The target was a WYL domain-containing protein from Actinomycetes.

Target sequence: MTEVSARTWRFRRREAPDAAAHVQEGVASRVYPHQARFLVHAPAGTVRTQISGSAAVVRPRDDERCEVLSGAGNLDAVLMYVLLLGHDFEVLDPPELGRRCRALATRLRSAAARKH

Starting antibody Fv, numbered sequentially along each chain: VH: EVKLDETGGGLVQPGRPMKLSCVASGFKLEDYIMNWVRQSPEKGLEWVAQIQYEDEGGETYYSDSVKGRFTISRDDSKSSVYLQMNNLRAEDMGIYYCTSMAGAHKYWGQGTLVTVSA VL: DVVMTQTPLSLPVSLGDQASISCRSSQSLVDSRGNNNLHWYLQKPGQSPKLLIYKADWRASGVPDRFSGSGSGTDFTLKISRVEAEDLGVYFCSQDLQTSTTFGGGTKLEIK

All structures were computed, and every statement about binding is a prediction from a modeled interface, not a measurement.

The first step combined heavy-chain Asp31→Gly and Asp55→Leu with light-chain Asp57→Asn, and the predicted effect was strongly unfavorable for binding. In the starting design, these aspartates formed salt bridges with target Arg99, Arg102 and Arg61, respectively. The variant could not be placed reliably on the target, so its contacts were unknown. Removing three negative charges that faced arginines was the likely cause, and the starting design remained the parent.

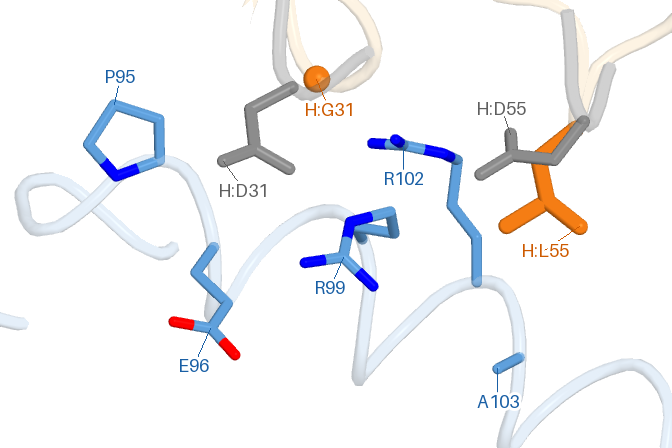
Heavy-chain Asp31→Gly and Asp55→Leu laid onto the earlier pose, with old side chains gray, new ones orange, and target Pro95, Glu96, Arg99, Arg102 and Ala103 blue. Only one of the repeated predictions is pictured each time, with dashes for its possible hydrogen bonds; the description keeps to bonds found in a majority of the models.

Heavy-chain Met101→Glu with light-chain Trp58→Phe probably improved binding, according to the model. Position 101, in CDR-H3, had no stable target contact with either side chain. In CDR-L2, Trp58 had rested against target Leu39, Arg61 and Leu92, and the smaller phenylalanine traded Leu92 for Glu67. Light-chain Tyr54 gained a hydrogen bond to target Arg37, and the light-chain Asp57 backbone gained one to Arg61. These may have helped, though neither replacement could be credited alone. The variant became the parent.

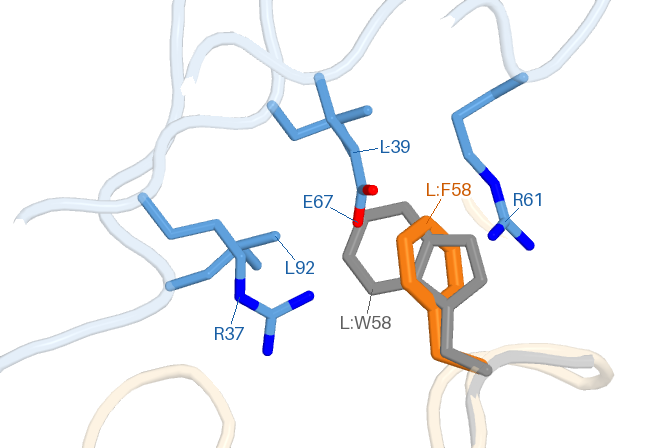
Light-chain Trp58→Phe, with the old binder laid onto the new pose, beside target Arg37, Leu39, Arg61, Glu67 and Leu92.

With heavy-chain Tyr53→Phe and light-chain Asp57→Glu, recognition of the target was expected to deteriorate. The CDR-H2 ring at position 53 lay against target Arg102 with or without its hydroxyl. The longer Glu57, however, paired with target Arg65, giving up both the salt bridge and the backbone hydrogen bond to Arg61. This suggested that reach mattered as well as charge, although the missing hydroxyl may have contributed. The parent was kept.

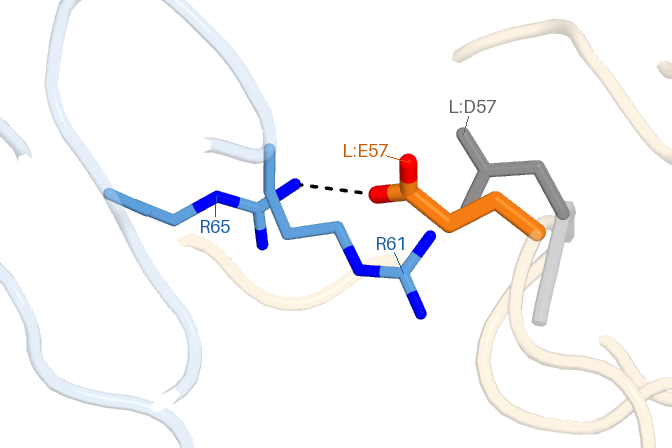
Light-chain Asp57→Glu with target Arg61 and Arg65.

The next step paired light-chain Arg33→Asn and Asp57→Ser, with a predicted effect unfavorable for binding. Arg33, in CDR-L1, had hydrogen-bonded to target His41 through its own backbone and also to the backbone of target Phe89. Asparagine made neither bond, but lay against His41 and Glu90. Ser57 could hydrogen-bond to target Arg61 but had no charge for a salt bridge, and the pose shifted. Either loss could have been responsible, and neither replacement was adopted.

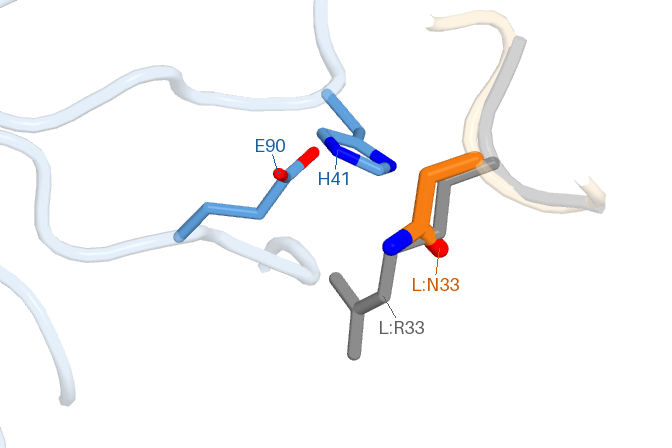
Light-chain Arg33→Asn, with the old binder laid onto the new pose, beside target His41 and Glu90.

Light-chain Ser32→Lys probably made little difference to modeled binding. Neither residue at this CDR-L1 position made lasting contact with the target, so the added charge apparently had no partner. The parent stayed as it was.

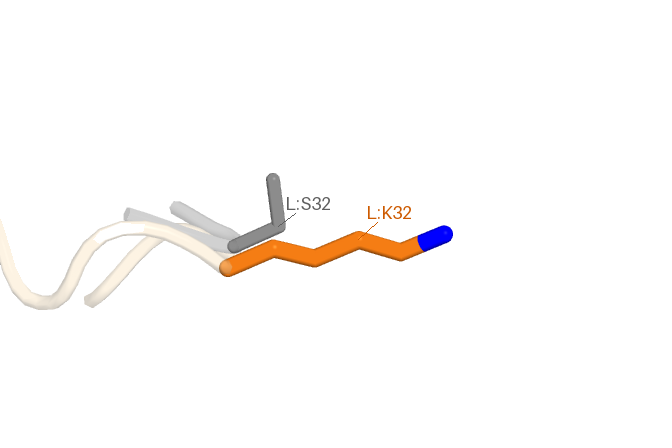
Light-chain Ser32→Lys, with no target residue near enough to be drawn.

When heavy-chain Gly103→Val was made, recognition was predicted to improve greatly. This CDR-H3 glycine had only grazed target Val91 and Leu92, whereas valine packed against Leu92. Heavy-chain Ala104 lost its packing and its backbone-to-backbone hydrogen bond with Leu92, and light-chain Asp57 lost its backbone bond to target Arg61. Covering the leucine with a branched, nonpolar side chain appeared to outweigh those losses. The gain belonged to this single replacement, which was carried forward.

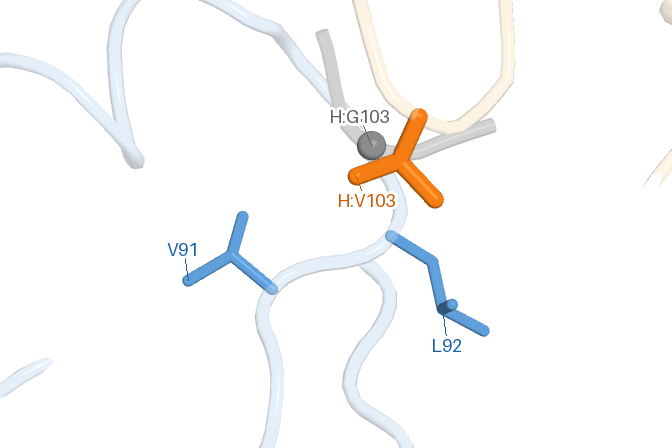
Heavy-chain Gly103→Val with target Val91 and Leu92.

Light-chain Arg33→Asn, now on its own, had a roughly neutral predicted effect on binding. In this parent, Arg33 formed a salt bridge with target Glu90. Asparagine substituted a hydrogen bond and also touched His41, while heavy-chain His105 stopped packing against target Asp93. A neutral polar group thus seemed sufficient. That pointed to Asp57→Ser as the costlier half of the earlier pair, although the parent had changed in between. Arg33 was retained.

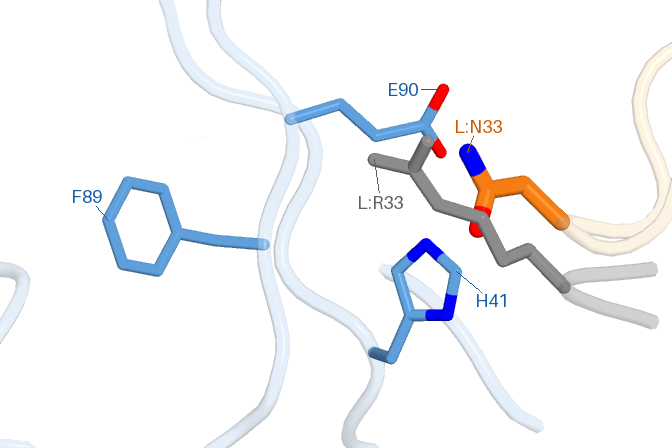
Light-chain Arg33→Asn with target His41, Phe89 and Glu90.

Heavy-chain Glu101→Met and Val103→Gly, together with light-chain Ser32→Lys, probably impaired binding severely in the model. Positions 101 and 32 remained without stable target contacts, and Gly103 again only brushed target Val91 and Leu92. Heavy-chain Ala104 recovered its packing and backbone bond with Leu92, and the light-chain Arg33 backbone bonded to target His41, but heavy-chain His105 lost its packing on Asp93. Losing the valine was the likeliest cause, given its effect in isolation. The variant was dropped.

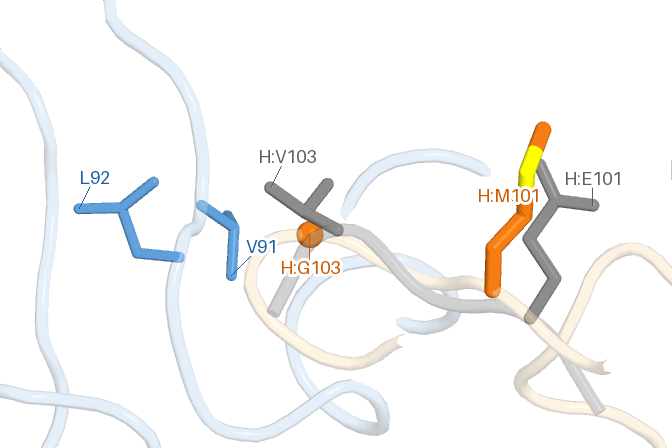
Heavy-chain Val103→Gly and Glu101→Met with target Val91 and Leu92.

With heavy-chain Gln52→Asn and light-chain Phe58→Trp and Thr101→Leu, recognition was expected to improve. Neither position 52 in CDR-H2 nor position 101 in CDR-L3 engaged the target steadily, before or after. Tryptophan covered target Leu39, Arg61 and Leu92, just as phenylalanine did in this parent. The light-chain Arg33 backbone gained a hydrogen bond to target Arg65, while heavy-chain His105 lost packing against Asp93. The contacts did not clearly explain the gain, and since both directions of the ring swap had now accompanied improvements, neither ring was established as superior. All three replacements entered the parent.

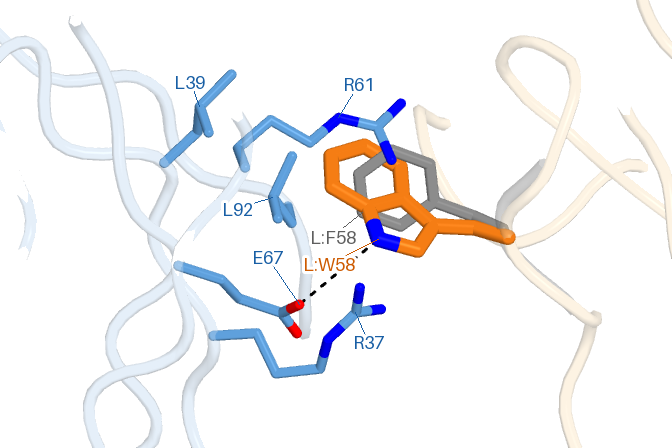
Light-chain Phe58→Trp, with the old binder laid onto the new pose, beside target Arg37, Leu39, Arg61, Glu67 and Leu92.

For light-chain Arg33→Leu and Gly34→Asn, the computed effect was strongly unfavorable for binding. Both original residues had hydrogen-bonded to target Arg65 through their backbones, and Arg33 had a salt bridge with Glu90. Leu33 lay against target Asp88 and Glu90 and turned its backbone bond to His41, while Asn34 hardly reached Arg65. Heavy-chain His105 regained its packing on Asp93. Unlike the asparagine tolerated at position 33, leucine offered the nearby acids no polar group, and glycine may have allowed a loop shape suited to Arg65. The parent was unchanged.

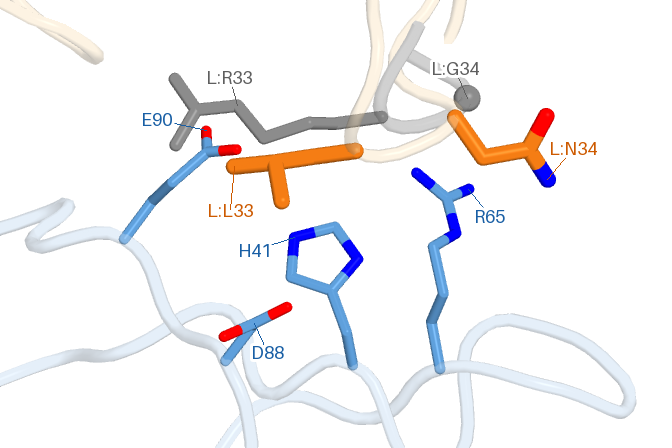
Light-chain Arg33→Leu and Gly34→Asn with target His41, Arg65, Asp88 and Glu90.

Heavy-chain Val103→Gly and Lys106→Ser with light-chain Trp58→Phe probably weakened modeled binding a great deal. Glycine left target Leu92 almost untouched, and position 106 had no stable contact either way. Phe58 kept target Arg61 and Leu92 but exchanged Leu39 for Glu67, and the pose moved. The missing valine was again the main suspect, and none of these replacements was kept.

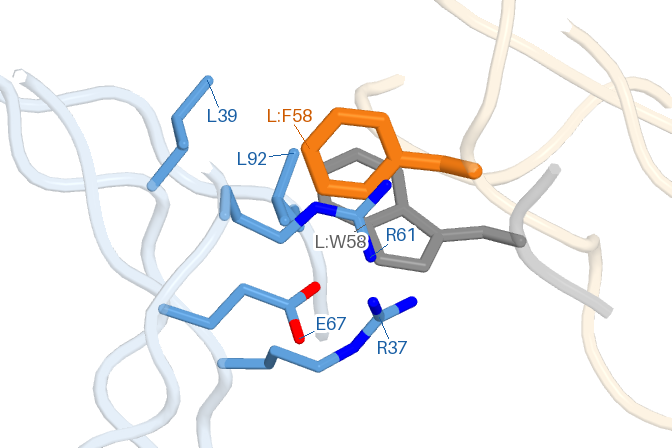
Light-chain Trp58→Phe with target Arg37, Leu39, Arg61, Glu67 and Leu92.

Once heavy-chain Asp31→Glu and Val103→Ala were made, recognition was predicted to deteriorate sharply. Glu31, in CDR-H1, still lay against target Pro95 and Glu96, but lost the Arg99 salt bridge and brought its charge close to that of Glu96. Ala103 touched target Val91 and Leu92, and the backbone bond from heavy-chain Ala104 to Leu92 returned. Heavy-chain Lys28 no longer sat near the like-charged target Arg99, but light-chain Arg33 and Tyr54 lost their bonds to Arg65 and Arg37. A misplaced acid, too little bulk at position 103, or both could have explained the drop. The parent was retained.

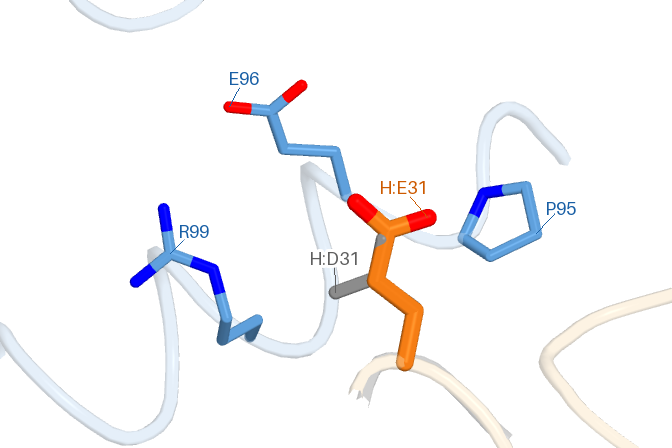
Heavy-chain Asp31→Glu with target Pro95, Glu96 and Arg99.

Another step combined heavy-chain His105→Asn with light-chain Lys55→Pro and Asp57→Pro, and its predicted effect was highly unfavorable for binding. His105 had hydrogen-bonded to target Asp93 and packed against Pro95, whereas asparagine scarcely met either. The prolines abolished the Lys55 backbone bond and the Asp57 salt bridge to target Arg61, and may have distorted CDR-L2. The pose shifted, light-chain Trp58 left both target leucines, and light-chain Arg33 lost its bond to Arg65, although heavy-chain Ala104 gained contact with Leu92. The variant was set aside.

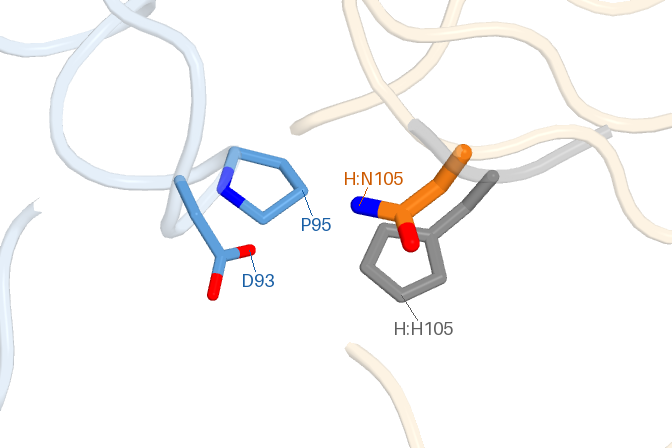
Heavy-chain His105→Asn with target Asp93 and Pro95.

Heavy-chain Asp31→Tyr with light-chain Arg33→Asn and Trp58→Arg probably impaired binding greatly, as modeled. Tyr31 lay against target Pro95, Glu96 and Arg99 but could not form a salt bridge. Asn33 kept the backbone bond to target Arg65 while losing the Glu90 salt bridge. Arg58 paired with target Glu67, but gave up the ring's packing and put a positive charge beside Arg61. The pose changed, taking heavy-chain Lys28 away from target Arg99. Since Asn33 had been tolerated alone, the other two replacements were the likelier causes. The parent stood.

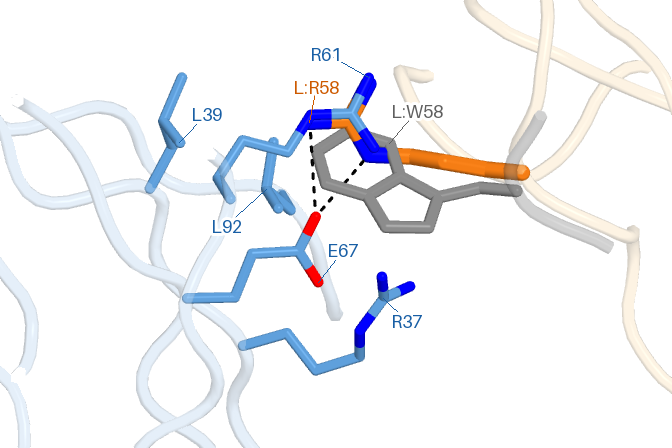
Light-chain Trp58→Arg with target Arg37, Leu39, Arg61, Glu67 and Leu92.

With heavy-chain His105→Glu and light-chain Val30→Leu and Trp58→Phe, recognition was expected to decline. Glu105 still packed against target Pro95, but replaced the hydrogen bond to Asp93 with a close approach between negative charges. Position 30 had no steady contact in either form, and Phe58 kept target Arg61 and Leu92 but lost Leu39. Repulsion from Asp93 was a plausible cause, though it was not isolated, and the variant was not adopted.

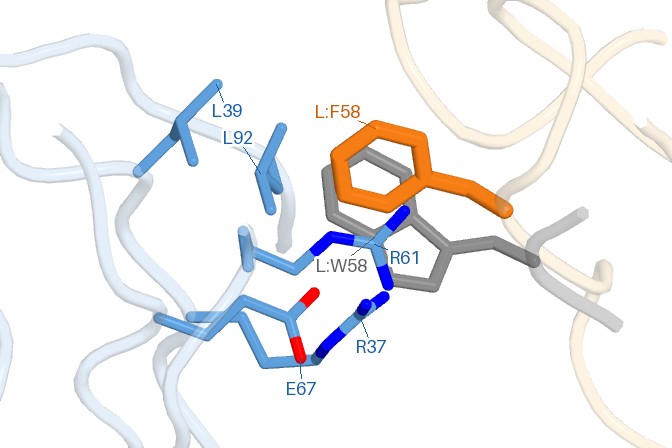
Light-chain Trp58→Phe beside target Arg37, Leu39, Arg61, Glu67 and Leu92.

The best design overall came from the ninth step and was predicted to bind far better than the start, with a confidently modeled interface. It carried heavy-chain Gln52→Asn, Met101→Glu and Gly103→Val and light-chain Thr101→Leu, with light-chain Trp58 restored.

Final sequence: VH: EVKLDETGGGLVQPGRPMKLSCVASGFKLEDYIMNWVRQSPEKGLEWVAQINYEDEGGETYYSDSVKGRFTISRDDSKSSVYLQMNNLRAEDMGIYYCTSEAVAHKYWGQGTLVTVSA VL: DVVMTQTPLSLPVSLGDQASISCRSSQSLVDSRGNNNLHWYLQKPGQSPKLLIYKADWRASGVPDRFSGSGSGTDFTLKISRVEAEDLGVYFCSQDLQTSLTFGGGTKLEIK

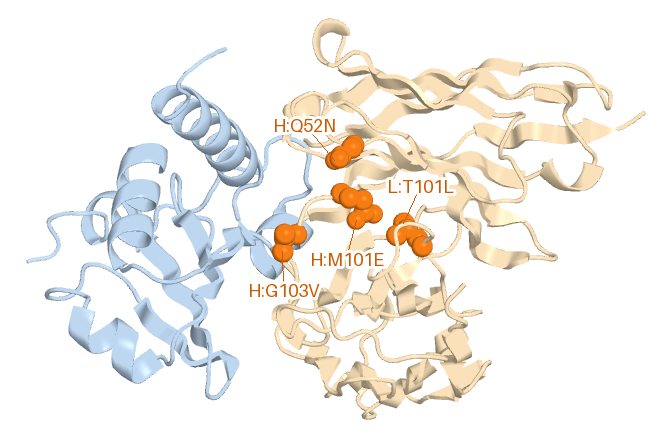
The whole final complex, with the target pale blue, the binder pale orange, and side chains that differ from the start as orange spheres.

For this target, the predictions most clearly favored nonpolar bulk against strand residue Leu92, supplied by valine at heavy-chain 103, over glycine and possibly alanine. They also favored an aromatic ring at light-chain 58 over target Leu39, Arg61 and Leu92, and histidine at heavy-chain 105 against Asp93 and Pro95. The target's arginines were best matched by acids: heavy-chain Glu30 and Asp31 at helical Arg99, heavy-chain Asp55 at Arg102, and light-chain Asp57 at Arg61. Light-chain 33 suited a polar partner for target Glu90, either arginine or asparagine, with Gly34 beside it bonding to Arg65.

The replacements to avoid, inferred mostly from combined changes, were those that neutralized or lengthened the aspartates at heavy-chain 31 and light-chain 57, placed like charges beside target Asp93 or Arg61, set a nonpolar residue against Glu90, or put prolines into CDR-L2.